The target is dTDP-4-dehydrorhamnose 3,5-epimerase from bacteria.

Target sequence: MKIENTPLEGAFVLIPRIYSDERGFLMESYRKDVLKRELGIDLEFVQDIHSRSVKNTLRGLHFQWDPLMGKLMRVTVGSAFLMAVDIRKDSPTLGRWFGLEASAENHKQVWAPAGFARGFCALTEVAEVQYKCTGIYNPACESGLRWDDPEIGIQWPVAEPLLSDKDSNAQTLAQWLARPESDYFKL

Starting minibinder sequence: GLEDVTEETMEEMFSEIDKAKSESEAHKIAKKLAKKYGRAAYVMFYVWAQYSEEFRLEVAKRLLKRLAQ

A model of the two together, with the target as the first chain:
């Protein structure tokens, strides 16, 4: 497994080893021992999520503070722009983001620990995104940020995204930081 | 300040946070610790929640150094 740093400390790009022949490929899409050894991640992944989206669908930005939730994200069908924003109060990179194209062909995965808001947009006619979560979904303690917050300035590769009403009307980073719950991600 | 936090002090804070039976309790413990150790306690809570015992001291040290700049 190859591990690449991101501009955001604590978030990583993971690229599994691929074993290929004329029939296709095999990879170990998740190994607990590798994540522990290489990244110090000794969290239980307790919930897996699978989504299927049409081209230009944008989902996010989403996070949860109790339980804290890290996400290991990958694309199993098509291609998607995966991204994360640092929302850790007083972080040197607060409000900064990174993103990359992940696909069924490049097998890139994104690890975004708690303290990051995550999103993606579908780049192909169909994209399926799977992710492993270190916390079970808790609707009382999850929230989001609007995708187009000018203070964050995300450069989405989609001009006219398809959004849910919830995602299109989400709060700004400044509004989130004013809430006492934001102290769960305080540095 | 943050640069004055020793590894021994970091380990003491982690030991206190380790007593929590839930993440909410751990956050409350960190908040109490912050009365004595300031924002370093919040850094310890964040690191405690994200990293294994083997890595957490190294990560905490690195984060505190960056925040002290």
């Amino acid at each position: 497994m190859k591990i690449e740093n991101t501009p955001l400390e604590g978030a990583f790009v993971l690229i599994p080893r691929i074993y290929s022949d004329e029939r296709g490929f095999l990879m170990e899409s998740y190994r607990k021992d590798v994540l522990k050894r290489e990244l110090g991640i000794d969290l239980e992944f307790v919930q897996d999520i699978h989504s299927r989206s049409v081209k230009n669908t944008l989902r996010g930005l989403h996070f949860q503070w109790d339980p804290l939730m890290g996400k290991l994200m990958r694309v199993t069908v098509g291609s998607a722009f995966l991204m994360a924003v640092d929302i850790r109060k007083d972080s040197p990179t607060l409000g900064r983001w990174f993103g990359l194209e992940a696909s069924a062909e490049n097998h890139k995965q994104v690890w975004a620990p708690a303290g990051f808001a995550r999103g993606f947009c579908a780049l192909t006619e169909v994209a399926e995104v799977q992710y492993k979560c270190t916390g079970i979904y808790n609707p009382a303690c999850e929230s989001g940020l609007r995708w187009d917050d000018p203070e964050i300035g995300i450069q989405w590769p989609v001009a006219e995204p398809l959004l849910s009403d919830k995602d299109s009307n989400a709060q700004t980073l400044a509004q989130w930081l004013a809430r006492p719950e934001s102290d769960y991600f305080k540095l | 300040g943050l640069e004055d936090v020793t590894e021994e002090t970091m380990e003491e804070m982690f030991s206190e946070i380790d007593k929590a039976k839930s993440e909410s309790e751990a956050h409350k413990i960190a908040k109490k610790l912050a009365k004595k150790y300031g924002r370093a306690a919040y850094v310890m809570f964040y690191v405690w929640a994200q990293y294994s015992e083997e890595f957490r001291l190294e990560v905490a040290k690195r984060l505190l150094k960056r925040l002290a700049q």

All structures and binding effects here are computed rather than measured, and they may be mistaken.

What happens when the binder takes H27L in helix 2 and F55H in helix 4? This variant is predicted to bind better and becomes the current lead. L27 still rests against target D183 and Y184, without histidine's hydrogen bond to the D183 backbone, and binder K31 gains a salt bridge to D183. H55 keeps phenylalanine's contact with target G40 but leaves L39, while binder R66 loses target E9. Neither replacement can be credited alone.

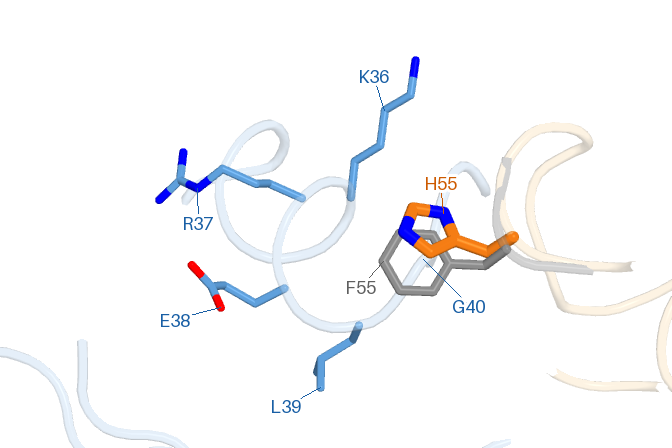
F55H beside target K36, L39 and G40, with the old side chain in gray, the new one in orange and target residues in blue. These views use one predicted model apiece and draw its polar contacts as dashes; the description keeps to bonds found in a majority of the models.

How does F45W, in binder helix 3, compare with the current lead? It is expected to hurt, so F45 stays. Phenylalanine lies against target Y184, and tryptophan reaches both Y184 and L68. The larger ring may be harder to accommodate, but the contacts do not explain the loss.

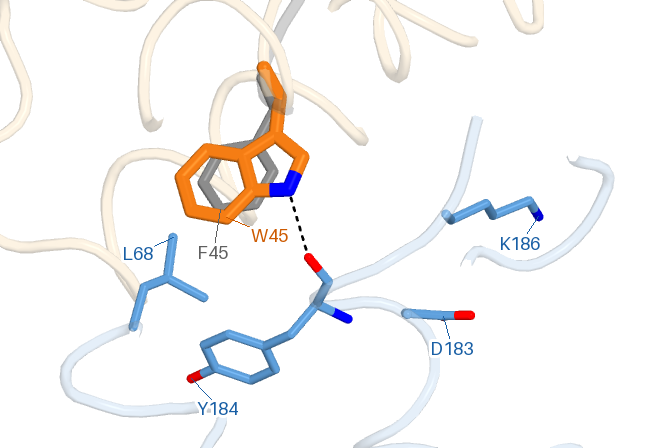
F45W with target L68, D183 and Y184.

What does L27R do in helix 2? The variant is predicted to bind more tightly and takes over as the current lead. Arginine keeps leucine's contact with target Y184 and adds a hydrogen bond to its backbone. That bond may help offset the loss of contact with target D183, including the salt bridge from binder K31.

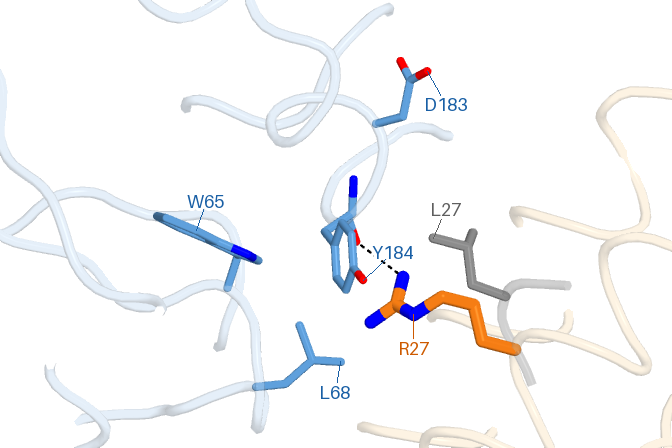
L27R with target D183 and Y184.

And R27H, which restores the starting residue? Binding is predicted to be weaker, and arginine is kept. Histidine touches target D183 and Y184, and its hydrogen bond goes to the backbone of D183 instead of Y184. Since leucine does well here without either bond, a backbone hydrogen bond alone seems not to decide this position.

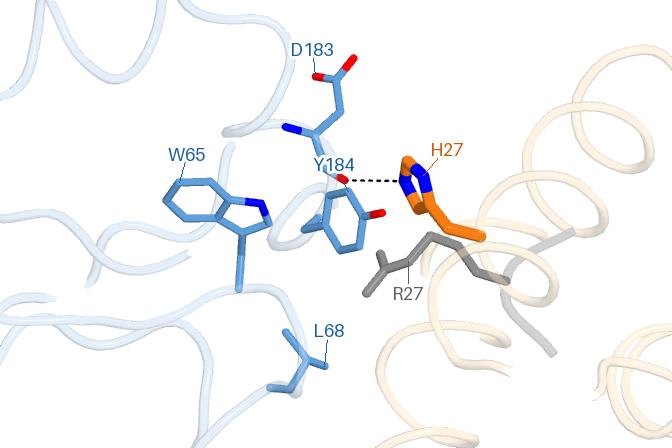
R27H with target D183 and Y184.

What comes of S52A, in the binder loop between helices 3 and 4? It is expected to hurt and is not carried forward. Alanine preserves serine's backbone hydrogen bond with target G40 and adds contact with K36, while binder R66 moves off target P92. The loop may prefer a small polar side chain, though the contacts give no clear reason.

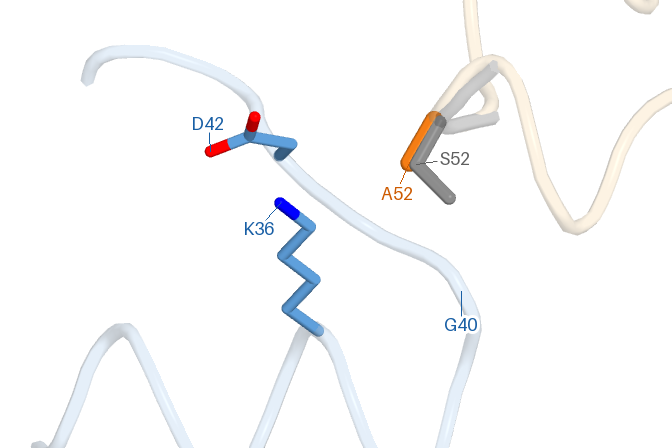
S52A with target K36, G40 and D42.

How does the binder fare with E23R in helix 2 and A49K in the loop? It is predicted to bind better, and both replacements enter the current lead. E23 places a negative charge near target D66, which is also negative. Arginine removes that pairing and lies against target L68 and Y184, giving up a hydrogen bond to the L68 backbone. Binder R27 also gains a salt bridge to target D183. K49, like alanine, only grazes target L43 and L68. Relief of charge repulsion is a plausible explanation, but neither replacement is tested alone.

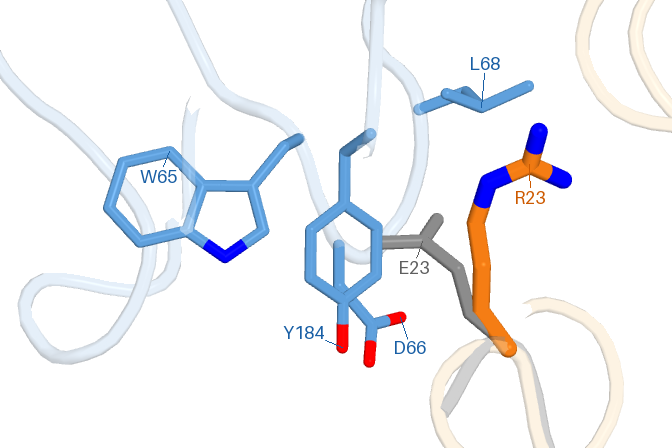
E23R near target D66, L68 and Y184, with the old binder laid onto the new pose.

What about V5T, in a loop near the binder's N terminus, together with R23Q? This variant is predicted to bind much more weakly and is set aside. Neither valine nor threonine at position 5 has a lasting target contact. Q23 retains arginine's contacts with target L68 and Y184, touches D66, and hydrogen bonds to the W65 and L68 backbones. Binder H55, however, loses target K36. Removing the positive charge near D66 may matter, although V5T could act through the binder's fold.

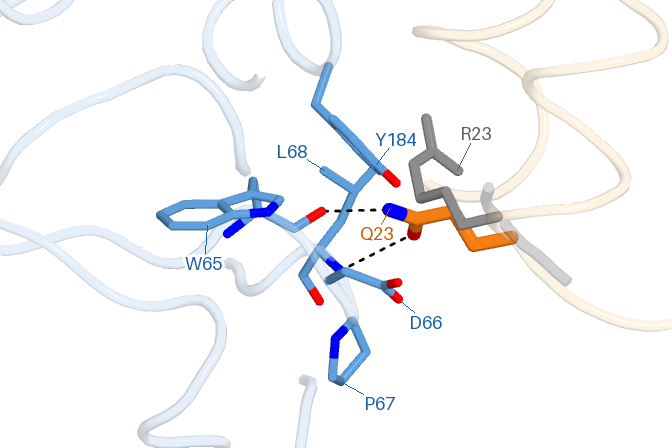
R23Q with target W65, D66, L68 and Y184.

What follows from V43I in helix 3 and L63I in helix 4? The variant is predicted to bind about as well, so the current lead stands. I43 meets target L187 just as valine does. Position 63 stays marginal, brushing target L187 instead of E9, and binder R66 loses its salt bridge to E9. These similar hydrophobic side chains appear tolerated as a pair.

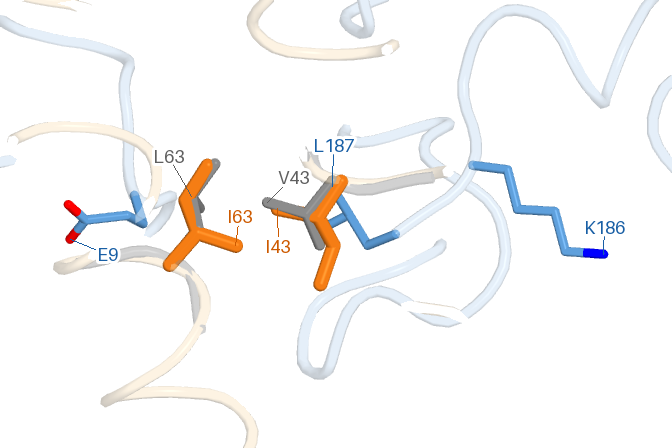
V43I and L63I with target E9, K186 and L187.

What is the effect of L67V, in helix 4? It is expected to make little difference, and leucine remains. Both side chains sit against target P92 and L187, suggesting that the smaller valine is enough to cover this nonpolar patch.

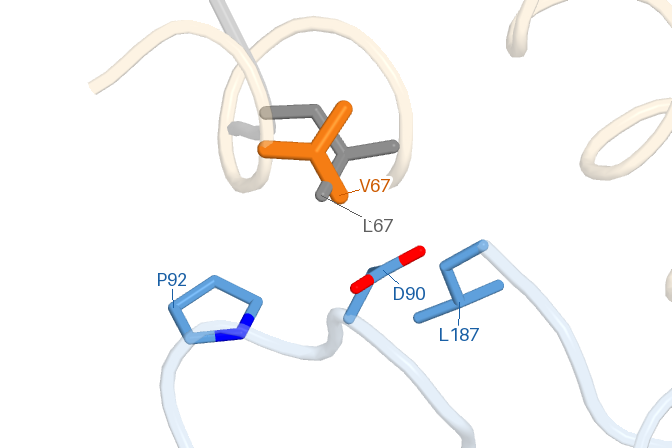
L67V with target P92 and L187.

How do R23H in helix 2 and H55Y in helix 4 work out? Together they are expected to hurt a great deal, and neither is kept. H23 still contacts target L68 and Y184 but is likely to be mostly uncharged. Y55 lies against target L39 and G40, as the starting phenylalanine does, and gives up histidine's contact and backbone hydrogen bond with K36. Either replacement, or both, could be responsible.

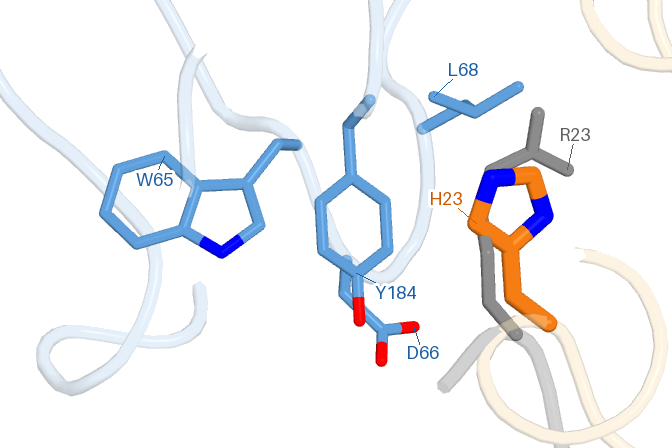
R23H with target D66, L68 and Y184.

What does W48L do in the binder loop after helix 3? It is predicted to bind worse, so tryptophan stays. W48 only skims target L68, and leucine makes no persistent contact. Binder H55 also stops resting against target K36. The large ring may support the binder's own shape, which would let it matter despite so little direct contact.

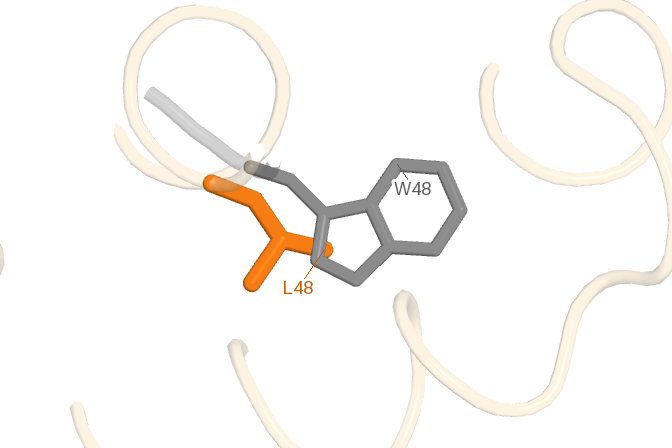
A close-up of W48L, with no target residue near enough to be drawn.

What about R27L, now that the binder carries R23 and K49? This variant is predicted to bind more tightly and becomes the current lead. Arginine's salt bridge to target D183 and hydrogen bond to the P180 backbone disappear. Leucine lies against D183 and Y184, and binder K31 takes over the salt bridge. The earlier preference for arginine is thus reversed. One possible reason is that with R23 one helical turn away, a second arginine is less useful than a compact hydrophobic side chain.

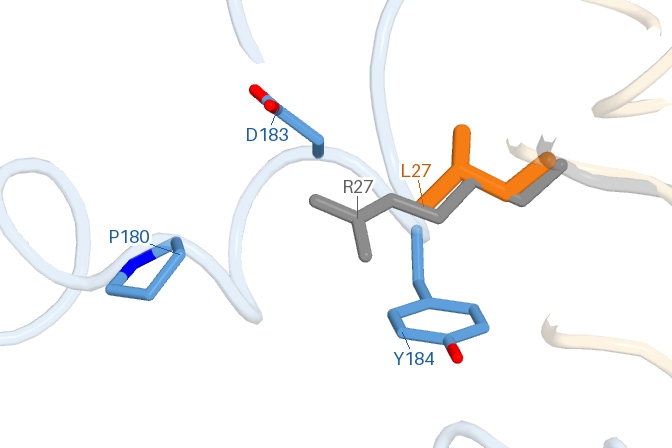
R27L with target P180, D183 and Y184.

How does the binder respond to K49Y and Q50E, side by side in the loop? Binding is predicted to be far worse, and both are dropped. Unlike lysine, Y49 settles against target L43, L68 and A114 and hydrogen bonds to the L68 backbone. E50 keeps glutamine's contact and backbone hydrogen bond with A114, but binder Y46 no longer lies against A114, nor R39 against target L187. Tyrosine may crowd the site, or glutamate may pay a cost for burying its charge.

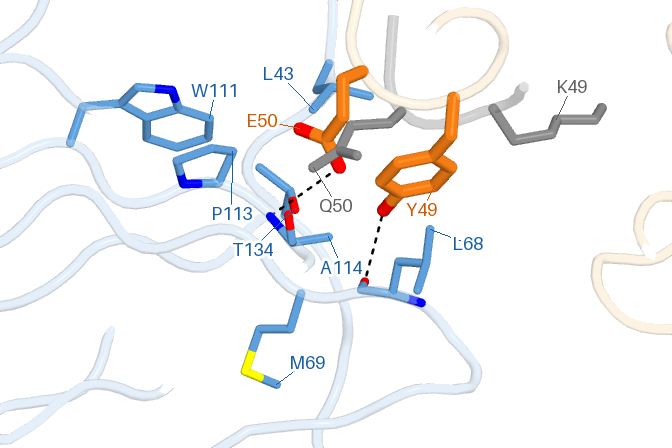
K49Y and Q50E with target L43, L68 and A114.

What happens with L27T in helix 2? It is expected to hurt, and leucine is retained. Threonine leaves target D183 and scarcely reaches Y184, while binder K31 fits less closely against D183. Threonine is probably too short to cover this surface, and it is also less suited to a helix.

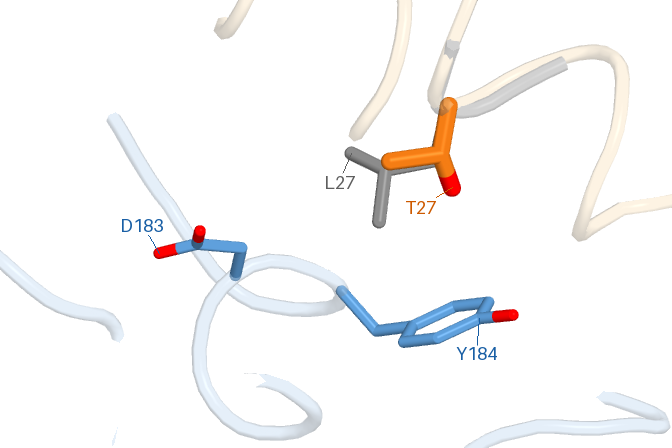
L27T with target D183 and Y184.

What results from R23L in helix 2 with R39Y in helix 3? The variant is predicted to bind more weakly, leaving the current lead in place. L23 keeps the contacts with target L68 and Y184 but brings no positive charge to D66, which it now touches. Y39 loses arginine's hydrogen bonds to the backbones of target D90 and L187 and hardly reaches L187. Those lost bonds are a plausible cause, though the two effects cannot be separated.

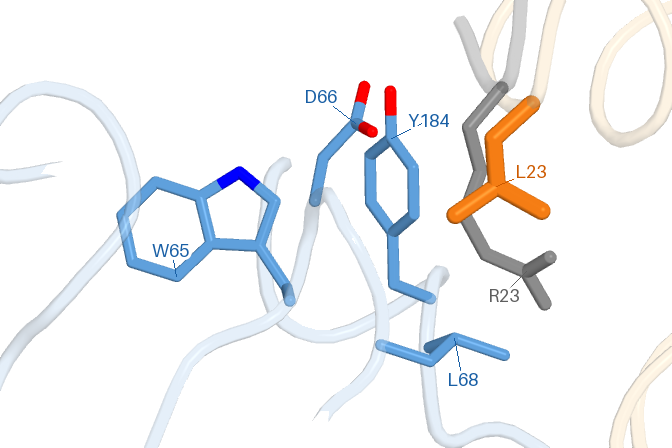
R23L with target D66, L68 and Y184.

The best design overall carries E23R, H27L, A49K and F55H, and is predicted to bind far better than the starting binder.

Final sequence: GLEDVTEETMEEMFSEIDKAKSRSEALKIAKKLAKKYGRAAYVMFYVWKQYSEEHRLEVAKRLLKRLAQ

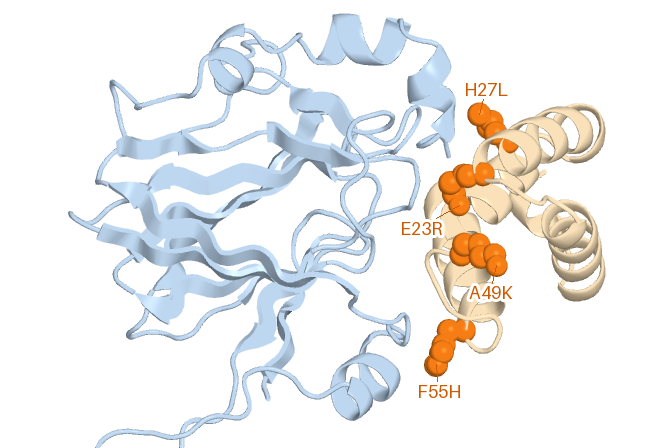
The final complex, with the target in pale blue, the binder in pale orange and side chains that differ from the start as orange spheres.

What does this target want from a binder? Around target L68, D183 and Y184, the predictions favor arginine at binder position 23, leucine at 27 when R23 is present, and phenylalanine over tryptophan at 45, with K31 pairing with D183. The case for R23 is indirect, since every replacement there comes with another.

Around target L187, the modelled interface rests on R39 for backbone hydrogen bonds, Y42 and Y46 for aromatic contact, and aliphatic side chains at 43 and 67, where modest size changes seem tolerated. Binder Y46 and Q50 hydrogen bond to the target A114 backbone, H55 meets target K36 and G40, and R66 pairs with target E9. In the binder loop, the predictions favor keeping the bulky W48 and the small, polar S52.

They lean against a negative charge near target D66, threonine or histidine at binder position 27, and the combination of Y49 with E50. Added contacts alone are a poor guide, since several variants gain them and are still predicted to bind worse.